# Side-chain swaps in a nanobody against a *Phenylobacterium* general stress protein

The target is the general stress protein FMN-binding split barrel domain-containing protein from *Phenylobacterium* sp.

Target sequence, possibly a single domain: MTKASNNGEAVQKLLWGAIAERGAGMLSLTKSGLHAQPMLAIAERRCNRLWFVARRDSELAREIGDGGCCAFVYQDGDLMASISGALHLAEDRHRLARYWSAKVAAWAPEGPKDPRLTLLRMDCVDAEVWLAGFGLSKFVWEIAGPGGRPQPLLDLADRAHATLH

Starting nanobody, numbered sequentially along the chain: QVQLVESGGGLAKPGGSLRLSCVATGTTFSPIILGWYRQAPGKDRELVAEILLRRRTEYADSVKGRFTISRDDAKNAVYLQMSDLKSEDTAVYYCNINVVDRGGGDYGVDEYWGQGTRVTVSS

Here is the predicted structure of the unmutated complex.
Amino acid sequence: MTKASNNGEAVQKLLWGAIAERGAGMLSLTKSGLHAQPMLAIAERRCNRLWFVARRDSELAREIGDGGCCAFVYQDGDLMASISGALHLAEDRHRLARYWSAKVAAWAPEGPKDPRLTLLRMDCVDAEVWLAGFGLSKFVWEIAGPGGRPQPLLDLADRAHATLH
Amino acid sequence: QVQLVESGGGLAKPGGSLRLSCVATGTTFSPIILGWYRQAPGKDRELVAEILLRRRTEYADSVKGRFTISRDDAKNAVYLQMSDLKSEDTAVYYCNINVVDRGGGDYGVDEYWGQGTRVTVSS
């Protein structure tokens, strides 16, 4: 029998794969009174980033300022997640055009050339992931590592955290 | 503990078909990722096909349209139907599963590998 602990790779694969296929979730700023907003996440797994197309005149975009702590709450069937990070306005028309797809068009009927649209970039720091249909297993994943967090978390709720680095 | 038993490999001609089977035995079995990998001589092991949570499937580009992964939960089995076989499909094929570990008070994911079944495609 060949057995190995695989919390980090398995959980990351499930989360990033789910978001890449079905990226809808709720995005919030932690220091804002604004309710979480429905957004379609575009996954850039290699850089641990999520991208969102938004109107620059939206309340969310106006409240970001020079950047802000944020959370993206996600559910797809038995997979539930809360991803924490930092949210920034990212004026990048080339990237917006490159990311444009049928999925994005459904969320942004203005079209890719409308000057009212901009990108939001979320630099992901950590996540909590739950698998409800599997005994409500909880995994904690530190995304940014020591540079983004001063210490590995002491939460001993699951072994995924130890293997995600 | 979980044991994986692979079968269905062997010799095939180009254009032929084979069906690989992997049966898991042991205690209660709750996989979150099931898949097939392959390793040709002198090459790194590569993903062939997998089923992620809720039946999402992924395939290597080289096998799309030719191979199909499926599962049978009643038999604790995962299958790989291989069609239109090519010489580059020659490899040892390994079953791989990831299972939520519900032992004690700890939560985690355990990865299991089968022993492998050889597929040879030759003209």
């Amino acid at each position: 029998m060949t057995k190995a602990s695989n919390n980090g790779e398995a959980v990351q694969k499930l989360l990033w794969g789910a978001i890449a296929e079905r990226g809808a979730g709720m995005l919030s700023l932690t220091k804002s009174g604004l309710h979480a907003q429905p957004m379609l996440a575009i996954a850039e797994r290699r850089c641990n980033r999520l991208w969102f197309v938004a109107r620059r005149d939206s309340e969310l975009a106006r409240e970001i300022g020079d950047g802000g702590c944020c959370a993206f709450v996600y559910q797809d069937g038995d997979l539930m997640a809360s991803i924490s990070g930092a949210l920034h306005l990212a004026e990048d028309r080339h990237r917006l055009a490159r990311y444009w797809s049928a999925k994005v068009a459904a969320w942004a009927p203005e079209g890719p050339k409308d000057p009212r649209l901009t990108l939001l970039r979320m630099d992901c720091v950590d996540a909590e992931v739950w698998l409800a249909g599997f005994g409500l297993s909880k995994f904690v994943w530190e995304i940014a590592g020591p540079g983004g967090r001063p210490q590995p978390l002491l939460d001993l709720a699951d072994r995924a955290h130890a293997t995600l680095h | 503990q979980v044991q994986l038993v692979e079968s269905g490999g062997g010799l095939a001609k180009p254009g032929g078909s084979l069906r690989l089977s992997c049966v898991a035995t042991g205690t209660t079995f709750s996989p979150i990722i099931l898949g097939w990998y392959r390793q040709a001589p002198g090459k790194d092991r590569e993903l062939v096909a997998e089923i992620l949570l809720r039946r999402r499937t992924e395939y290597a580009d080289s096998v799309k349209g030719r191979f199909t992964i499926s599962r049978d939960d009643a038999k604790n089995a995962v299958y790989l139907q291989m069609s239109d076989l090519k010489s580059e499909d020659t490899a040892v094929y390994y079953c791989n599963i990831n299972v939520v570990d519900r032992g004690g008070g700890d939560y985690g994911v355990d990865e299991y590998w089968g022993q492998g079944t050889r597929v040879t495609v030759s003209s």

All structures and binding outcomes described here are computational predictions, not measurements.

## Step 1: Leu53Val and Arg54Trp

With Leu53Val and Arg54Trp in CDR2, the modelled interface deteriorates sharply from the starting baseline. Leu53 originally rests against target Leu14 and Phe134, while Arg54 grazes target Asp78. The variant cannot be placed reliably; valine may be too short, or tryptophan too bulky.

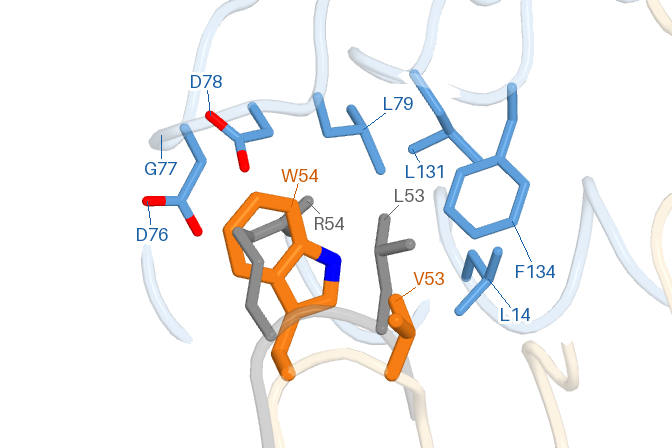
Leu53Val and Arg54Trp near target Leu14, Asp78 and Phe134, with old side chains gray, new ones orange and target residues blue. In every panel, a dashed line is a polar contact in that particular model; the description keeps to bonds found in a majority of the models.

## Step 2: Leu52Phe and Tyr112Phe

Leu52Phe with Tyr112Phe makes the modelled interface much worse. In the baseline, Leu52 meets target Lys13 and Leu14, and Tyr112 of CDR3 meets target Lys3. A rigid ring at 52 may crowd the target helix, but no dependable pose emerges to confirm this.

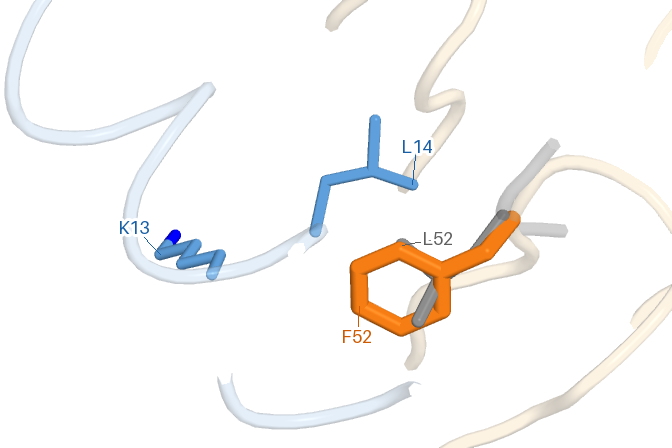
Leu52Phe beside target Lys13 and Leu14.

## Step 3: Ile32Val, Arg54Asn and Tyr112Phe

Combining Ile32Val, Arg54Asn and Tyr112Phe causes a large deterioration. Ile32 of CDR1 ordinarily contacts the target's hydrophobic Leu14, Leu131 and Phe134. The variant's placement is uncertain, and no single swap can be blamed.

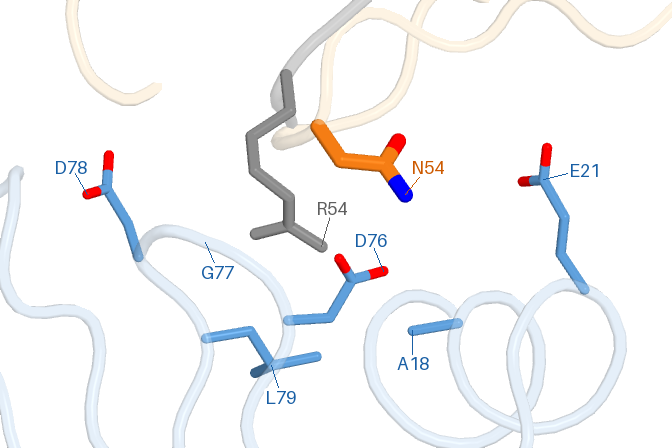
Arg54Asn, overlaid on the earlier pose, near target Asp76 and Asp78.

## Step 4: Glu50Gln and Arg54Asn

After Glu50Gln and Arg54Asn, the modelled interface deteriorates severely. Glu50 forms a salt bridge with target Lys13, which neutral glutamine cannot reproduce. That loss is a plausible cause, although the new pose is unresolved and the other swap may contribute.

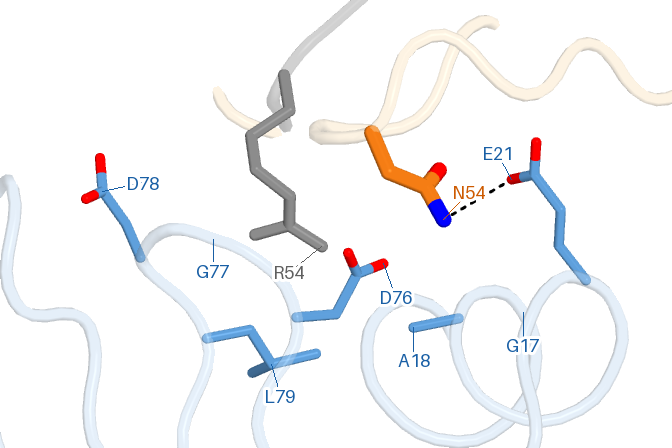
Arg54Asn near target Glu21, Asp76 and Asp78.

## Step 5: Arg54His and Asp110Gln

Arg54His and Asp110Gln together worsen the modelled interface. Asp110 of CDR3 lies against target Lys3 and pairs with its charge. Neutralizing it may loosen the hold on that strand, but the variant has no trustworthy pose to inspect.

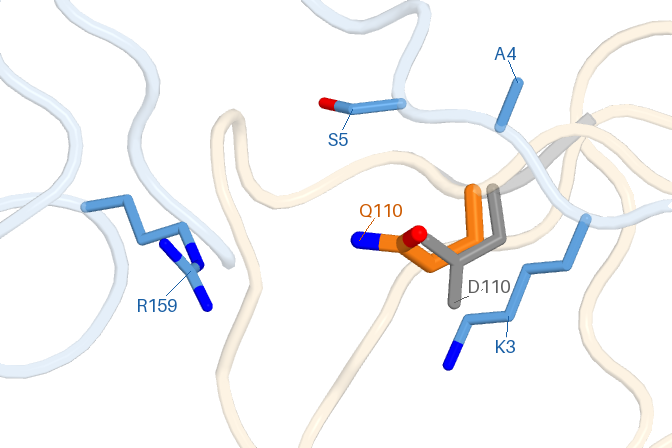
Asp110Gln near target Lys3, Ala4 and Ser5.

## Step 6: Arg54Gly and Gly108Val

Arg54Gly with Gly108Val leaves the modelled interface essentially unchanged, and the starting design remains the baseline. Gly54 makes no lasting contact, and Val108, like the glycine before it, only brushes target Asn7 and Phe139. Elsewhere, Val109 loses target Ala10, and Trp113 its backbone hydrogen bond to target Thr2. The Arg54 side chain appears dispensable here.

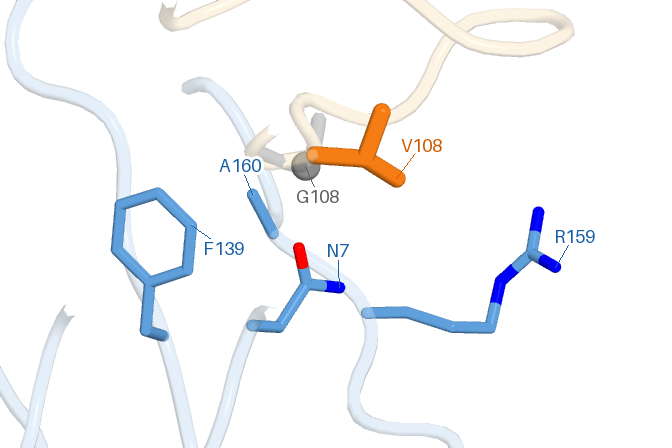
Gly108Val near target Asn7 and Phe139.

## Step 7: Ile32Val and Arg56Ile

With Ile32Val and Arg56Ile, the modelled interface improves, and both swaps enter the baseline. Ile56 gives up arginine's salt bridges to target Glu21 and Asp76 but still sits against target Ala18 and Glu21, suggesting that a compact nonpolar group suffices on this helix. Val32 keeps target Leu14 and Phe134 while releasing Leu131.

Meanwhile, Leu53 trades target Phe134 for Leu79, and Arg102 gains a hydrogen bond to the target's Phe134 backbone. Neither swap can be credited alone.

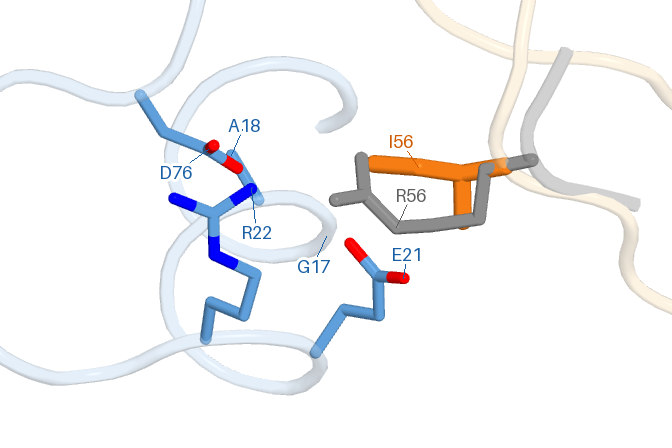
Arg56Ile near target Ala18, Glu21 and Asp76.

## Step 8: Leu53Met and Arg102Leu

Adding Leu53Met and Arg102Leu brings a deterioration. Met53 retains target Leu14 but exchanges Leu79 for Asp78 and Leu131. Leu102 leans on target Phe134, yet its side chain cannot donate arginine's hydrogen bond, and the new packing may not repay that loss.

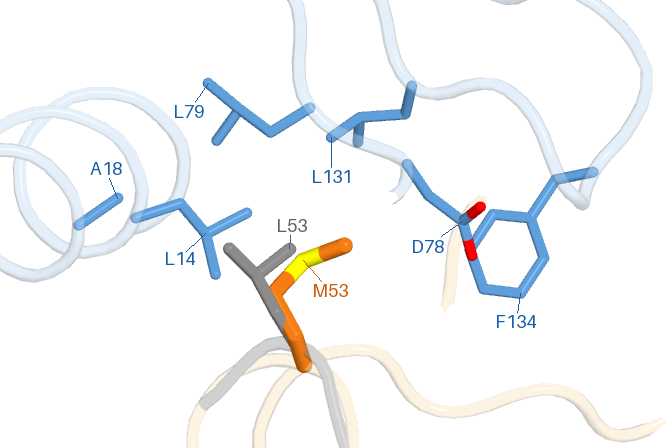
Leu53Met among target Leu14, Asp78, Leu79 and Leu131.

## Step 9: Glu50Asp, Arg55Ile and Tyr112Trp

Under Glu50Asp, Arg55Ile and Tyr112Trp, the modelled interface deteriorates. The shorter Asp50 keeps the salt bridge to target Lys13 without the accompanying packing. Ile55 forfeits arginine's salt bridge and hydrogen bond to target Asp76, and Val32 loses target Phe134. These losses seem to outweigh Trp112's added contact with target Met1.

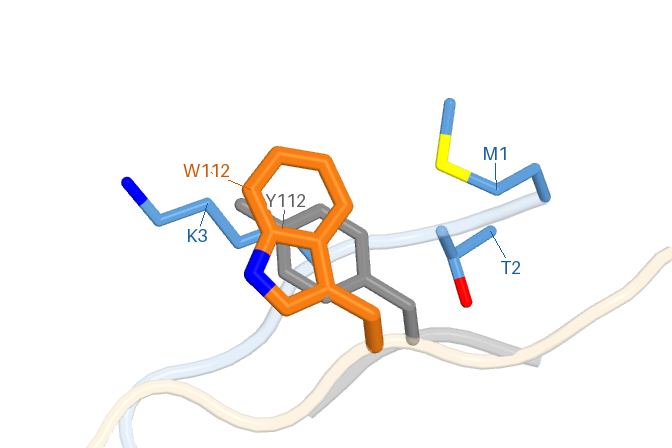
Tyr112Trp beside target Met1, Thr2 and Lys3.

## Step 10: Leu52Lys and Asn98Ser

Leu52Lys with Asn98Ser produces a steep deterioration. Asn98 only skims target Ala10, whereas Leu52 nestles against target Lys13 and Leu14. A positive charge there could repel the target lysine, though without a credible pose this remains an inference.

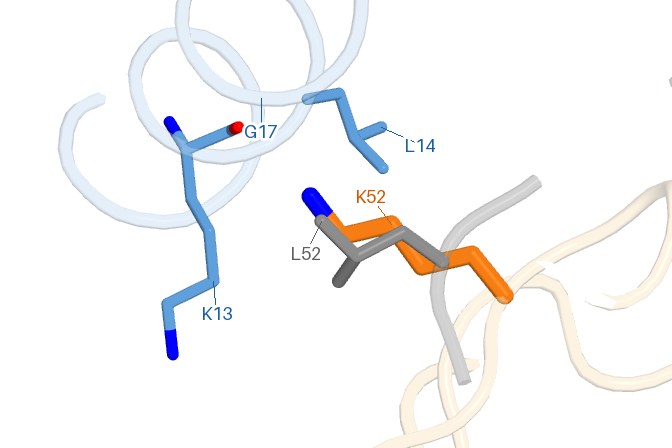
Leu52Lys, overlaid on the earlier pose, near target Lys13, Leu14 and Gly17.

## Step 11: Asp101Arg, Tyr107Asp and Val109Ile

The CDR3 swaps Asp101Arg, Tyr107Asp and Val109Ile improve the modelled interface and are carried forward. Asp107 preserves tyrosine's contact with target Ser137 and adds a hydrogen bond, a possible source of the gain. Ile109 matches valine's backbone bonds to target Asn6 and Asn7 and its packing against Ala10 and Phe139. Position 101, previously unengaged, now puts a like charge near target Lys3, which does not explain an improvement.

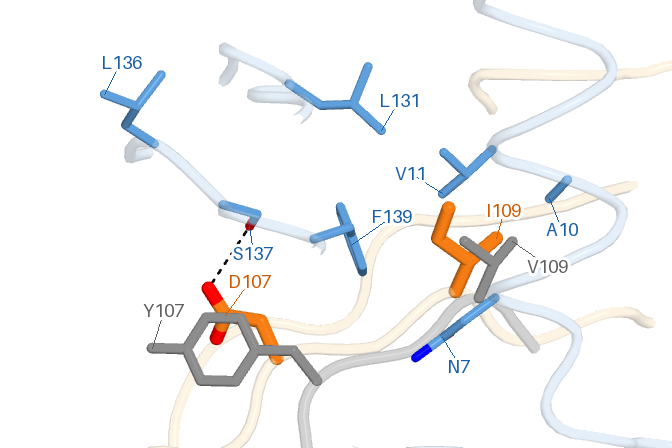
Val109Ile and Tyr107Asp near target Ala10, Ser137 and Phe139.

## Step 12: Val32Ile, Arg55Leu and Ile56Leu

When Val32Ile, Arg55Leu and Ile56Leu are introduced, the modelled interface deteriorates. Ile32 regains target Leu131, and Leu56 shifts from target Ala18 to Gly17. Leu55 touches target Asp76 and Leu79 and bonds through its backbone to Arg22. However, the salt bridges from binder positions 55 and 54 to target Asp76 and Asp78 disappear, perhaps leaving those acids poorly compensated.

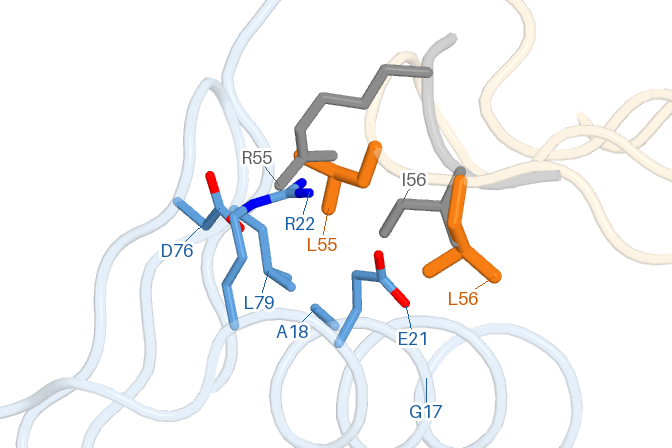
Arg55Leu and Ile56Leu near target Gly17, Glu21, Arg22 and Asp76.

## Step 13: Arg54Thr and Tyr112Arg

Arg54Thr paired with Tyr112Arg yields a poorer modelled interface. Thr54 replaces the salt bridge to target Asp78 with contacts to Arg22 and Asp76. Arg112 abandons tyrosine's packing against target Met1 and Lys3, possibly through charge repulsion. The whole pose shifts, separating Leu53 from target Leu14 and Leu79, and Tyr37 from target Lys13.

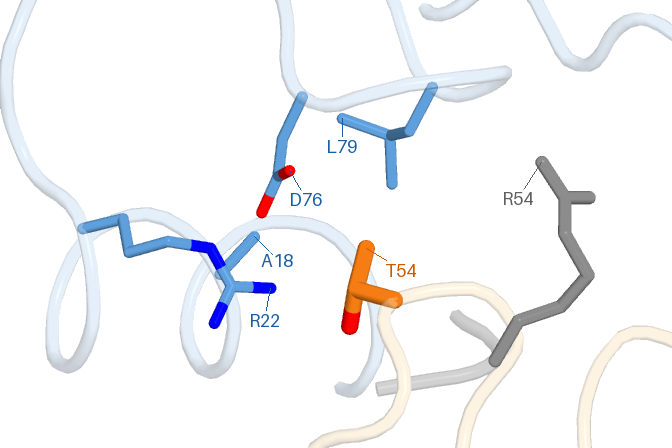
Arg54Thr near target Arg22 and Asp76, with the old binder overlaid on the new pose.

## Step 14: Phe29Gly and Arg102Lys

Phe29Gly and Arg102Lys bring an improvement and join the baseline. Neither residue at 29 engages the target consistently. Lys102 reduces arginine's network with target Leu131, Phe134, Gly135 and Ser137 to a hydrogen bond with the Gly135 backbone, so these contacts do not explain the gain. Ser30 newly reaches target Phe134, perhaps because the neighboring glycine lets CDR1 relax.

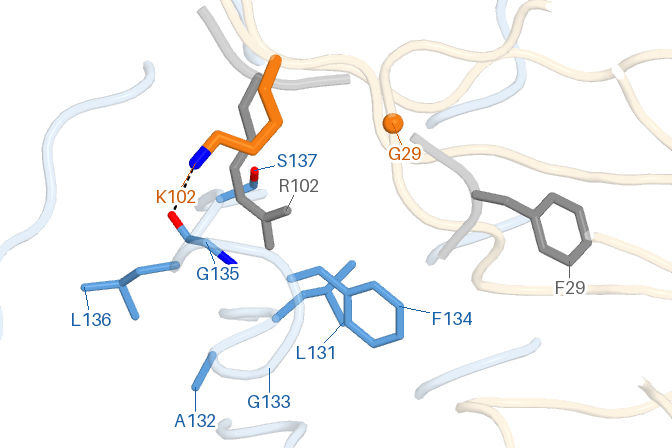
Arg102Lys and Phe29Gly with target Phe134, Gly135 and Ser137.

## Step 15: Ile33Leu, Lys102Gly and Ile109Lys

With Ile33Leu, Lys102Gly and Ile109Lys, the modelled interface deteriorates greatly. No convincing pose results. In the baseline, both isoleucines meet target Ala10, with Ile109 also covering target Phe139. Lysine probably suits that nonpolar surface badly, while Gly102 lacks a side chain to bond with target Gly135.

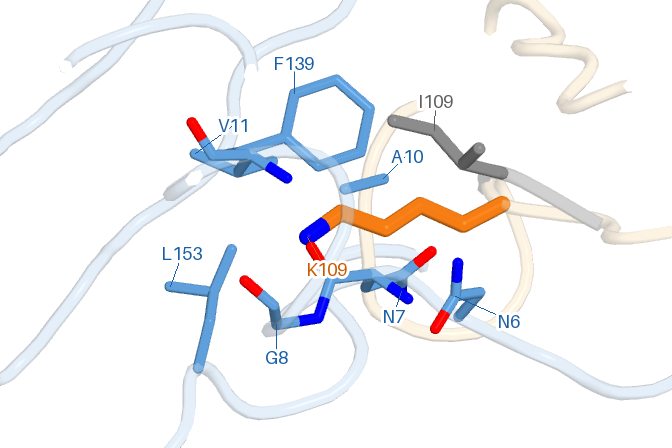
Ile109Lys, overlaid on the earlier pose, near target Asn7, Ala10 and Phe139.

## Step 16: Ser30Leu and Ile33Val

Ser30Leu and Ile33Val leave the modelled interface far worse. The smaller Val33 keeps target Leu14 but loses Ala10, and Leu30 leaves target Phe134 to graze Ala132 and Gly133. Binder Val32, Arg54 and Val100 also lose that ring, although Lys102 gains it. Disrupted packing around target Phe134 may account for much of the decline.

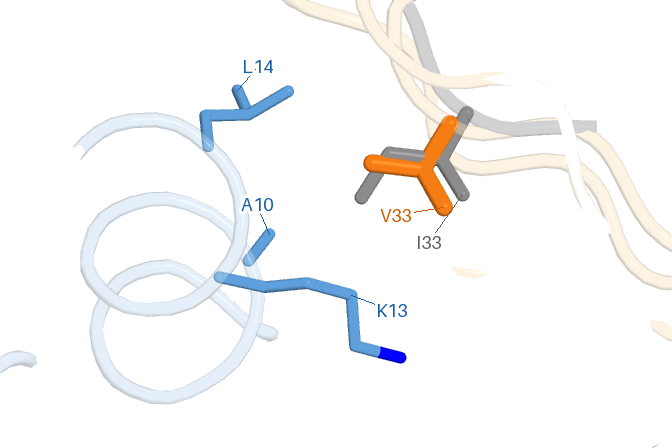
Ile33Val beside target Ala10, Lys13 and Leu14.

## The resulting design and the target's preferences

The best design is that of step 14, carrying Phe29Gly, Ile32Val, Arg56Ile, Asp101Arg, Arg102Lys, Tyr107Asp and Val109Ile. Its modelled interface is greatly improved over the start, though predicted with only moderate confidence.

Final sequence: QVQLVESGGGLAKPGGSLRLSCVATGTTGSPVILGWYRQAPGKDRELVAEILLRRITEYADSVKGRFTISRDDAKNAVYLQMSDLKSEDTAVYYCNINVVRKGGGDDGIDEYWGQGTRVTVSS

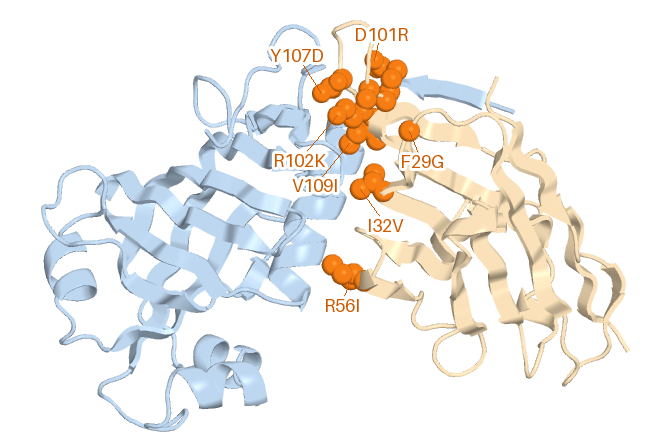
The final complex, with the target pale blue, the binder pale orange and side chains that differ from the start as orange spheres.

The predictions favor aliphatic side chains at binder positions 32, 33, 52, 53, 56, 100 and 109, covering target Ala10, Leu14, Ala18, Leu79, Phe134 and Phe139, with a small Ser30 alongside. Around this core they favor complementary charges: Glu50 for target Lys13, Arg55 for target Glu21 and Asp76, and Asp110 for target Lys3. CDR3 adds backbone pairing from 109 and 111 to target Asn6 and Ala4, hydrogen bonds from polar residues at 102 and 107, and an aromatic ring at 112.

The predictions disfavor designs that neutralize those salt bridges, place positive charge at 52, 109 or 112, or reshape Ile33, Leu52 or Leu53. Because every step combines swaps, each single-position preference remains an inference.